# A nanobody interface on a GCN5-related N-acetyltransferase

## The covered surface

The nanobody covers a patch of loops, strands and helices on a GCN5-related N-acetyltransferase from Frankiaceae. Its CDR2 lies along an acidic loop and the neighboring aromatic residues, its CDR3 reaches a region bearing several arginines, and part of its framework meets the target's C-terminal segment.

Target sequence: MVVDVGLVFHVRRITPGDAERLRDVRLAALADAPGSFWQTLAAESARPDADWRARASRNSAGDAHATFLLEQDDTTVGGSVPASDSTPTGDSASTGMVDVYRPSRAPEFRELAAMWVAPAARGTGAADALLDAAVNWARAVGAIGVRLWVVPTNTAAVRLYARHGFERAGDPELDADDGAGKSYMPMLLALDEKAAALPTFVTRALAPWTDEST

Starting nanobody sequence: QVQLVESGGGLVQAGGSLRLSCAASGRTSSIYAMGWFRRAPGKEREFVATIILFFRVTFYTDSVKGRFTISRDHAKNTVSLQMNSLRPEDTAVYYCAALVPVDDDPPGTFETYWGQGTRVTVSA

Structure prediction before any mutation:
């Protein structure tokens, strides 16, 4: 669609055969995280191959959980150009990902998680393409909205979500400057305008208890 | 694996205030969210307020917005509900609840743990 003079990419849903790609992109995303995330990287690194195969298989089909991978399109690369580049595993490596899944306590919605784009692919529209794929899937499976959680100081992510129509919802915890961790901002995208007009829409999306009957 | 103990209930006149507290013990590091529910005489238990601990965000049922505030003392694993401008229809047994994930993989399922309840009576 968009013609670019040097970089071509596409987004696709994961397949069961993508377990190693999923592992690699997930670990790359965790390694890119700032500060003391090494324990989280170490824990994911220690997961057995069977876990990654189960995740890839689960997320490859159905309407409950999907993963989208960002791929460079090798069919558009010119003849001798990539022969000497420093990306030795380029044919098998993904440079970005996003998860989208049905939350158990808000099943009419889908939730985005694990959005990541490698530094070299930032500023190219790749994050927009990943988000479009996830939102289009959520619409195709009949969700009435999409929710996500973002740290408000991540202004690049907030701007990305805002230009795709996500809006702030919920309220921050009182006394969030207590040193106990980051506060997240929930953002919502409405996919069903009739549902979005109801006064309960935000509560249905974000309060994990609203449909619990006792 | 998680035990919840409420306190702070009592009798108060309409327009008054009460502060409920819920202390969590046991495997509290696995708690995803804590919240308050209430059961009025002859009614089913209904949602009042929640705090999602990981995301540090709060939600309220409409009838209590602006009057009730949920908060936590992170160091003491205690969640509080400040109830202002109380009305007779707020009369209920108030229950603390906690959501604990069954596994660590979304879209996970949750177990719900309940406290014993604390009675709030708001007289006209």
């Amino acid at each position: 669609m968009v013609v670019d003079v040097g970089l071509v990419f596409h987004v696709r849903r994961i397949t069961p055969g993508d377990a190693e790609r999923l592992r690699d992109v997930r670990l790359a995303a965790l390694a890119d995280a700032p500060g003391s995330f090494w324990q989280t990287l170490a824990a994911e690194s220690a997961r057995p191959d069977a876990d990654w195969r189960a995740r890839a298989s689960r997320n490859s089909a159905g309407d409950a959980h999907a993963t989208f991978l960002l791929e460079q399109d090798d069919t558009t690369v010119g003849g001798s150009v990539p022969a000497s580049d420093s990306t030795p595993t380029g044919d098998s490596a993904s440079t970005g990902m996003v998860d989208v899944y049905r939350p158990s306590r808000a099943p009419e919605f889908r939730e985005l998680a694990a959005m990541w784009v490698a530094p070299a692919a930032r500023g190219t529209g790749a994050a927009d393409a990943l988000l479009d794929a996830a939102v289009n899937w959520a619409r195709a499976v009949g969700a009435i909205g999409v929710r996500l959680w973002v740290v408000p100081t991540n202004t690049a992510a907030v701007r990305l979500y805002a230009r795709h129509g996500f809006e702030r919802a919920g309220d921050p915890e009182l006394d969030a400057d207590d040193g106990a961790g980051k506060s997240y901002m929930p953002m919502l995208l409405a996919l069903d305008e009739k549902a979005a007009a109801l006064p309960t829409f935000v509560t249905r999306a974000l309060a994990p208890w609203t449909d619990e009957s006792t | 694996q998680v035990q919840l103990v409420e306190s702070g209930g009592g009798l108060v006149q309409a327009g008054g205030s009460l502060r409920l507290s819920c202390a969590a013990s046991g495997r509290t590091s696995s708690i995803y969210a804590m919240g308050w529910f209430r059961r009025a005489p002859g009614k089913e238990r209904e949602f009042v307020a929640t705090i999602i601990l990981f995301f540090r965000v709060t939600f309220y049922t409409d009838s209590v917005k602006g009057r009730f505030t949920i908060s936590r003392d992170h160091a003491k694993n205690t969640v509080s509900l400040q109830m202002n401008s109380l009305r007779p229809e707020d009369t209920a047994v108030y229950y603390c609840a906690a959501l604990v994930p069954v596994d660590d993989d979304p879209p996970g399922t949750f177990e719900t743990y309940w406290g014993q309840g604390t009675r709030v009576t708001v007289s006209a």

Numbering is sequential along each chain and follows no antibody scheme. All structures and effects are computational, with each outcome decided by a prediction of the interface and none by experiment. Each variant is made from, and compared with, the working design, meaning the best design up to that point.

## CDR3 beside target Ser104 and Arg105

F110L shrinks a CDR3 phenylalanine that rests against target Arg105. The substitution is computed to be unfavorable, and Phe110 stays. The variant cannot be placed reliably on the target, so its contacts are unknown, although an aromatic ring may suit the neighboring arginine better than a leucine does.

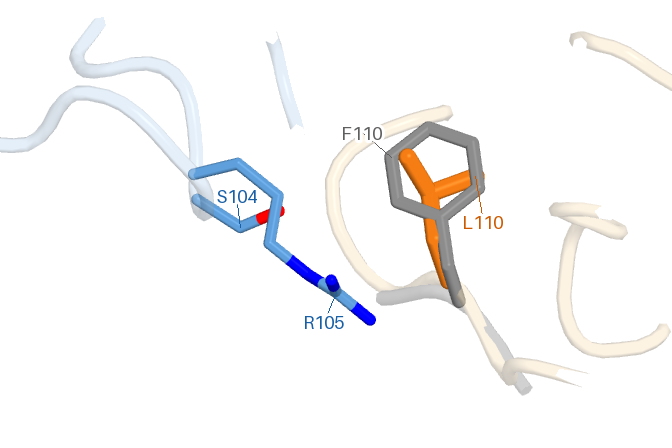
F110L laid onto the earlier design's pose, with the old side chain in gray, the new one in orange, and target Ser104 and Arg105 in blue. Each close-up shows one of several predicted models, with close polar atoms joined by dashes; a bond that most other predictions lack is treated as absent in the text.

T109D puts a negative charge on the adjacent CDR3 position, where threonine only grazes target Ser104. This variant is computed to be favorable and becomes the working design. Asp109 makes just as little contact, but CDR2 changes its backbone pairing with the acidic loop: binder Arg56 moves from target Glu173 to Asp175, and binder Thr58 now pairs with Glu173. That new register may contribute, since the local contacts do not explain the gain.

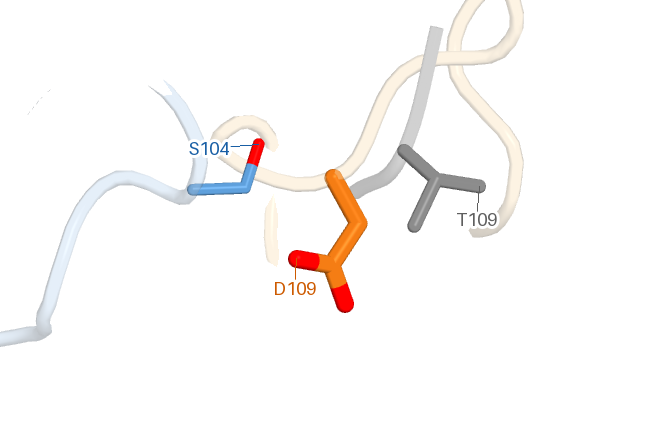
T109D beside target Ser104.

## The acidic loop and the Arg105 site

In CDR2, T58R replaces a threonine whose backbone hydrogen-bonds to that of target Glu173. The computed effect is favorable, so Arg58 is carried forward. It keeps the backbone bond and adds a salt bridge to target Asp175, while binder Val57 gains contact with target Leu174. A long, positive side chain probably helps by complementing the loop's negative charge.

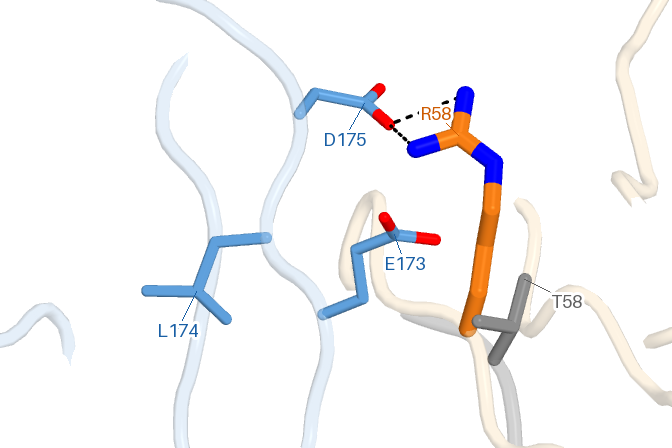
T58R with target Glu173, Leu174 and Asp175.

Binder Thr112, in CDR3, hydrogen-bonds to target Arg105, and T112D makes it acidic. The substitution is computed to be favorable and joins the working design. The hydrogen bond becomes a salt bridge, which appears to outweigh the loss of a salt bridge from binder Asp105 to target Arg26 and a hydrogen bond from binder Asp109 to target Ser104.

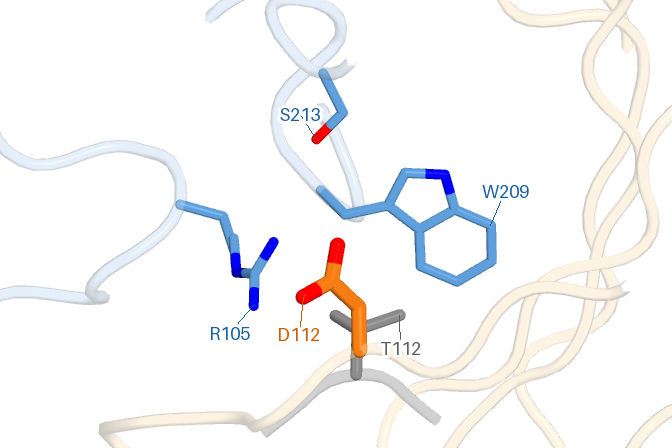
T112D with target Arg105, Trp209 and Ser213.

V57W enlarges a CDR2 valine nestled against target Trp149, Pro172 and Leu174. It is computed to be strongly unfavorable, and valine is retained. No dependable pose emerges. A plausible reading is that an indole cannot fit here without disturbing the backbone pairing on either side.

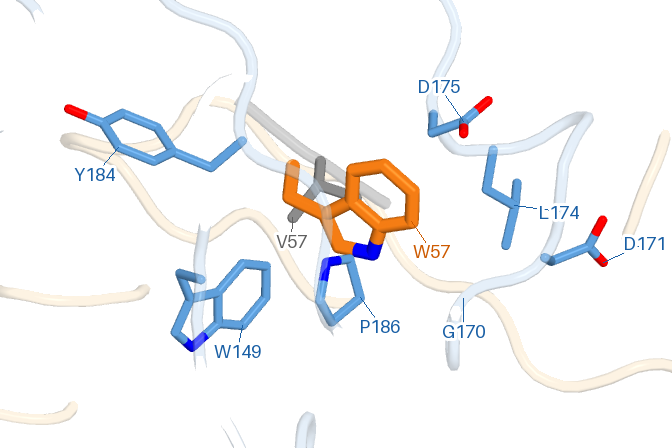
V57W among target residues including Trp149, Leu174, Tyr184 and Pro186.

D112R reverses the charge of the binder aspartate that pairs with target Arg105. The computed outcome is strongly unfavorable, leaving Asp112 in place. The prediction gives no trustworthy arrangement of the complex, but exchanging an attraction for repulsion between arginines is a likely cause.

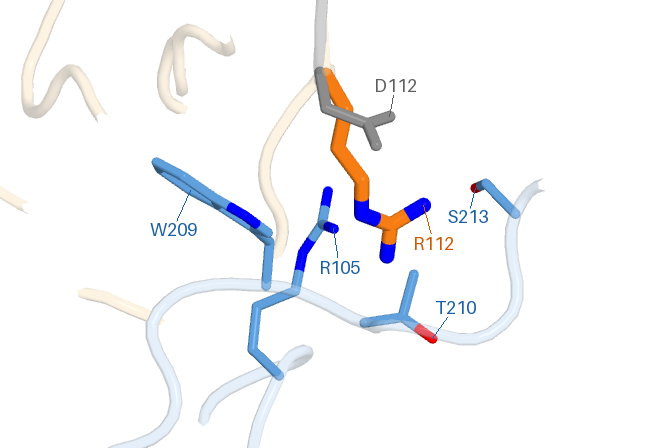
D112R laid onto the earlier design's pose, near target Arg105, Trp209, Thr210 and Ser213.

R58K substitutes lysine for the CDR2 arginine that bonds to the backbone of target Glu173 and forms a salt bridge with Asp175. The exchange is computed to be about neutral, and the working design keeps arginine. Lysine preserves the backbone bond, touches both acids and makes its salt bridge with Glu173, although binder Arg56 loses its own bridge to Asp175. Either positive residue therefore seems able to serve at position 58.

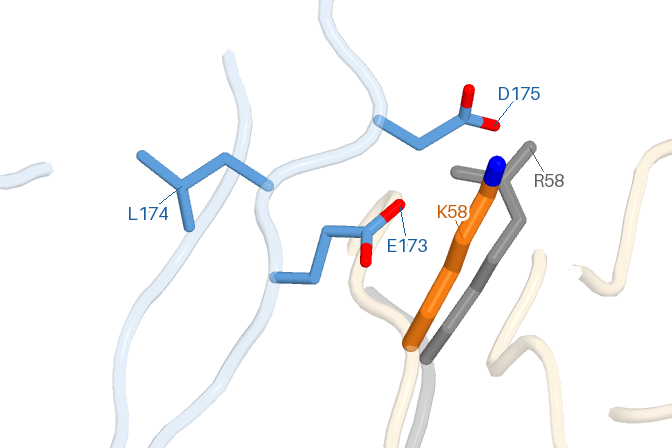
R58K alongside target Glu173, Leu174 and Asp175.

## Around target Ser104 and Trp209

D109E adds a methylene group to the CDR3 aspartate that lightly brushes target Ser104. The variant is computed to be strongly unfavorable and is set aside. Glutamate lies more fully against Ser104, and binder Phe59 moves from target Gly170 to Asp171. These small changes do not explain so large a penalty, but charge alone is evidently insufficient at position 109.

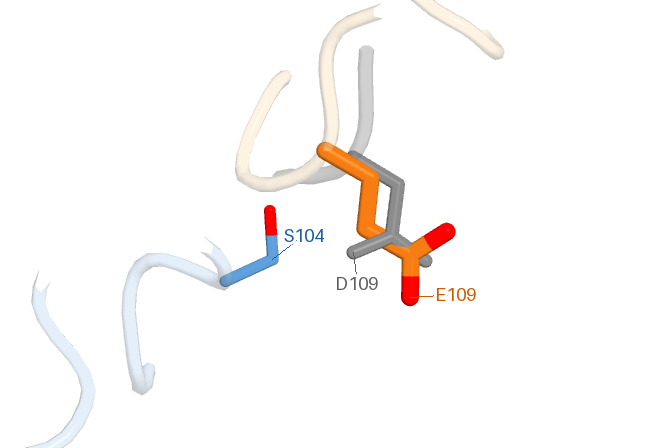
D109E next to target Ser104.

G108E gives an acidic side chain to a CDR3 glycine whose backbone hydrogen-bonds to target Ser104. The computed result is essentially unchanged, so glycine remains. Glu108 keeps that bonding, contacts target His65 and Tyr101, and hydrogen-bonds to the histidine. Meanwhile, binder Asp105 loses its salt bridge to target Arg58, so gains and losses may cancel.

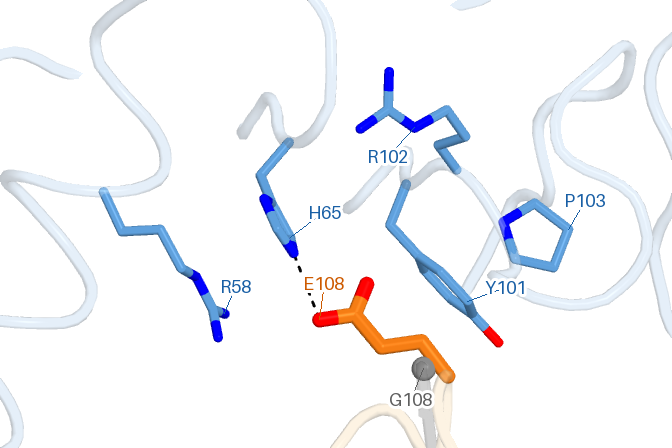
G108E with target Arg58, His65, Tyr101, Arg102 and Pro103.

In CDR1, G35L replaces a glycine that scarcely reaches target Trp209. This substitution is computed to make little difference and is not adopted. Leu35 meets target Pro208, but binder Leu99 loses contact with Trp209, suggesting that one hydrophobic contact has simply been traded for another.

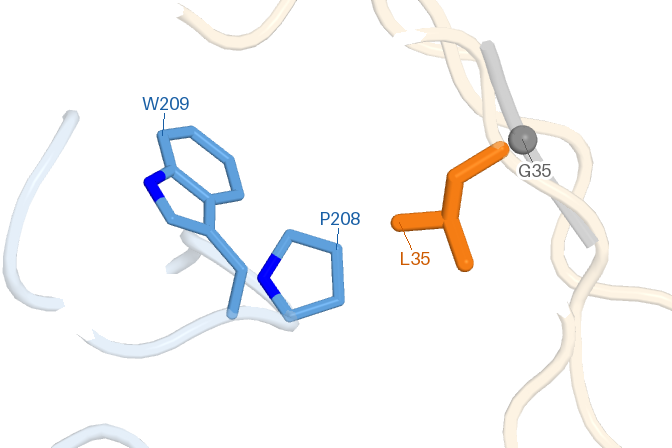
G35L near target Pro208 and Trp209.

## The aromatic patch and the charged contacts

Binder Phe55, in CDR2, lies against target Trp149 and Tyr184 and pairs with the backbone of the latter. F55A removes its ring, a change computed to be strongly unfavorable, and Phe55 is kept. Alanine still touches both aromatic residues and retains the backbone bond. The penalty probably reflects how little of their surface a methyl group can bury.

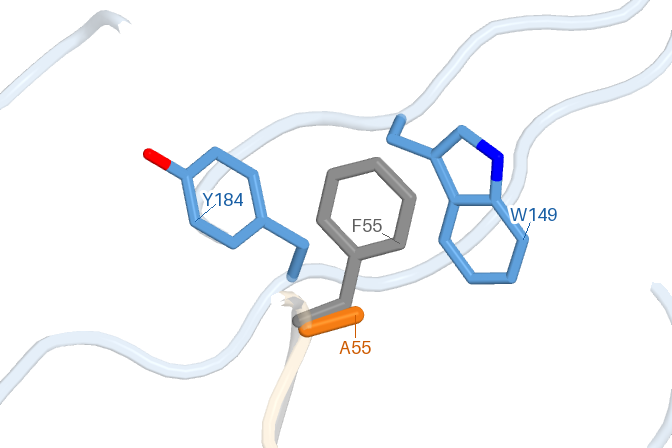
F55A against target Trp149 and Tyr184.

D112W places a large aromatic residue where the binder's aspartate forms its salt bridge with target Arg105. Its effect is computed to be strongly unfavorable, and the working design stands. Trp112 settles against target Trp209, the pose shifts, and the backbone of binder Phe110 loses its hydrogen bond to Arg105. The new aromatic contact apparently cannot replace these polar interactions.

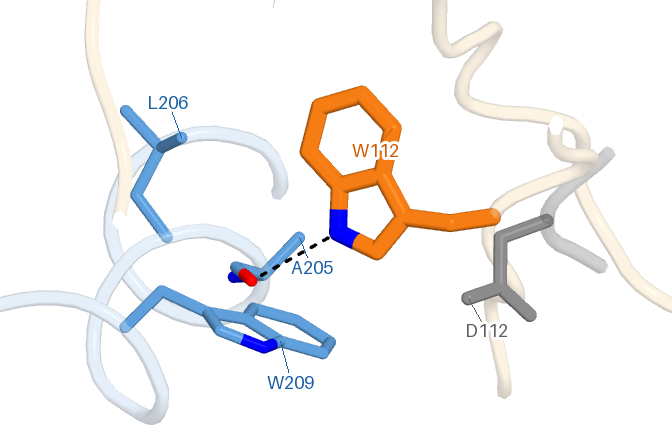
D112W with the old binder laid onto the new pose, near target Ala205, Leu206 and Trp209.

R58L introduces a hydrophobic residue at the CDR2 position that pairs with the backbone of target Glu173 and the charge of Asp175. The variant, computed to be strongly unfavorable, is dropped. The salt bridge disappears and the pose shifts back to the starting register, with binder Leu58 opposite target Asp171 and binder Arg56 opposite Glu173. Taken with the threonine and lysine results, this suggests that positive charge supports the pairing, a small polar residue is tolerable, and leucine is poorly suited to it.

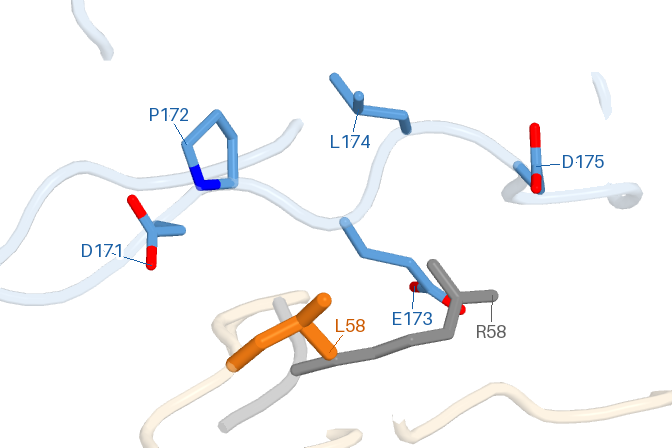
R58L along the target loop from Asp171 to Asp175.

D112S exchanges the binder carboxylate facing target Arg105 for a small, neutral hydroxyl. It is computed to be strongly unfavorable, and aspartate stays. No reliable pose is available to inspect. Loss of the salt bridge fits all the results at this position, though it does not explain why threonine supported a defined pose and serine does not.

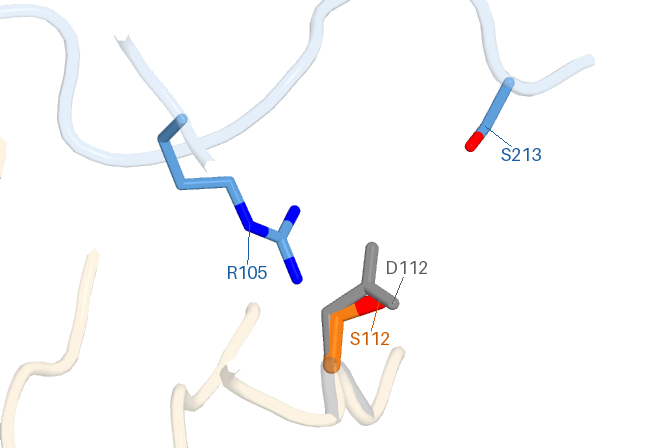
D112S laid onto the earlier design's pose, beside target Arg105 and Ser213.

D105W replaces a CDR3 aspartate that forms salt bridges with target Arg55 and Arg58 but also sits near the like charge of target Glu44. The computed effect is roughly neutral, and Asp105 is retained. Tryptophan instead lies against target Trp38 and Gln39, with its backbone hydrogen-bonded to target Arg58. New packing and relief of the local repulsion may offset the lost salt bridges.

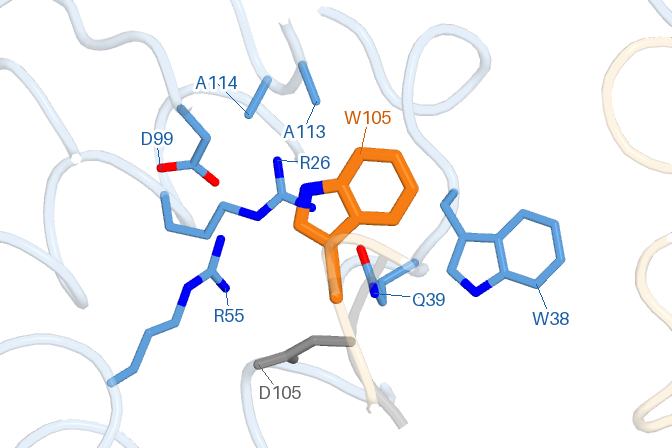
D105W among target residues including Trp38, Gln39 and Arg55.

R56G removes a CDR2 side chain that contacts target Asp175, Gly181 and Ser183 and forms a salt bridge with the aspartate. The arginine's backbone also bonds to Asp175 and Ser183. The substitution is computed to be strongly unfavorable and is not carried forward. Glycine keeps only the backbone hydrogen bond to Ser183. Lost charge pairing, lost packing and greater flexibility may all contribute, and this variant does not separate them.

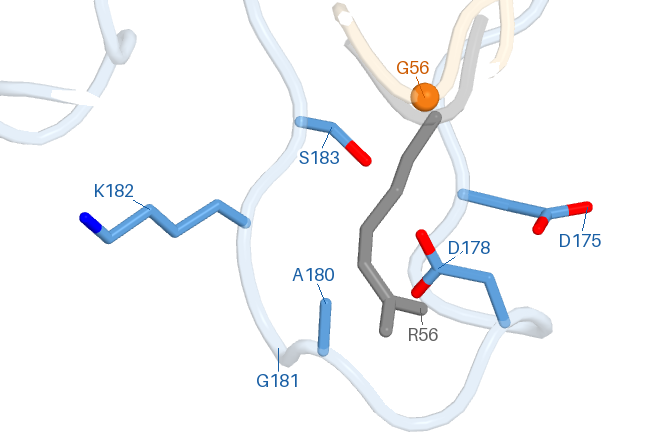
R56G with target residues including Asp175, Asp178, Gly181 and Ser183.

F55S puts a small polar residue in place of the CDR2 ring that rests on target Trp149 and Tyr184. The outcome is computed to be strongly unfavorable, so phenylalanine remains. Serine still touches both residues but loses the backbone bond to Tyr184, and binder Arg56 loses its backbone bond and salt bridge to target Asp175. Because alanine keeps the Tyr184 bond and also fares poorly, the missing ring is the likeliest shared cause.

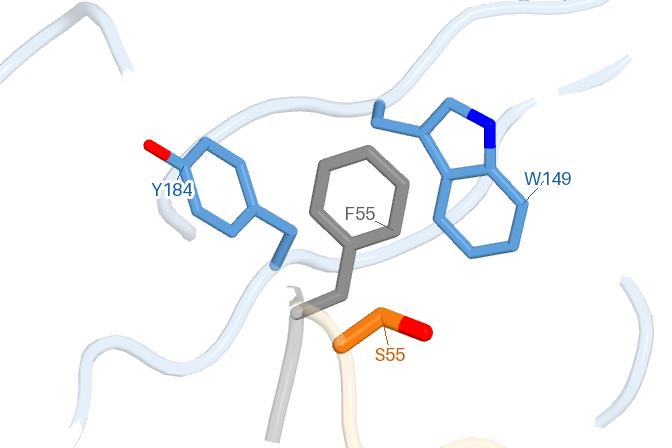
F55S against target Trp149 and Tyr184.

## The interface as a whole

The best design overall is T58R/T109D/T112D. It is computed to be far more favorable than the starting nanobody, and its interface is predicted with confidence.

Final nanobody sequence: QVQLVESGGGLVQAGGSLRLSCAASGRTSSIYAMGWFRRAPGKEREFVATIILFFRVRFYTDSVKGRFTISRDHAKNTVSLQMNSLRPEDTAVYYCAALVPVDDDPPGDFEDYWGQGTRVTVSA

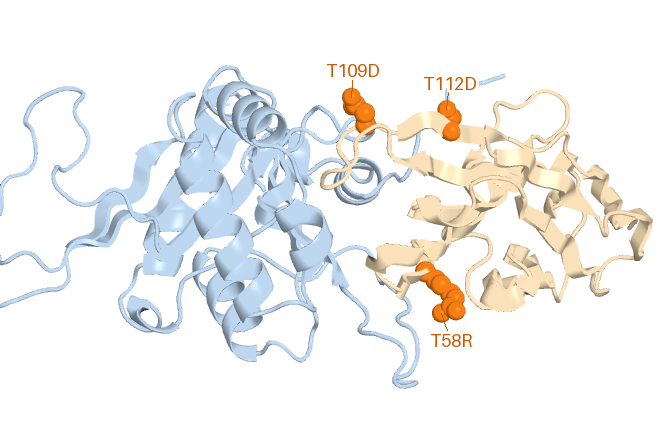
The whole final complex, with the target in pale blue, the binder in pale orange and the side chains of T58R/T109D/T112D as orange spheres.

The predictions favor a CDR2 that pairs its backbone with the target's acidic loop and alternates hydrophobic and positive side chains. Binder position 55 needs bulk against target Trp149 and Tyr184, as phenylalanine supplies, whereas position 57 is better served by compact valine than by tryptophan. Arginine at 56 and either arginine or lysine at 58 complement target Glu173 and Asp175.

In CDR3, the predictions favor aspartate at 112 opposite target Arg105, phenylalanine over leucine at 110, and aspartate specifically at 109, for reasons the contacts leave open. Binder positions 35, 105 and 108 each accept the larger residue tried, without predicted benefit. The changes to avoid are truncating 55 or 56, crowding 57, placing leucine at 58, lengthening the acid at 109, and removing or reversing the charge at 112.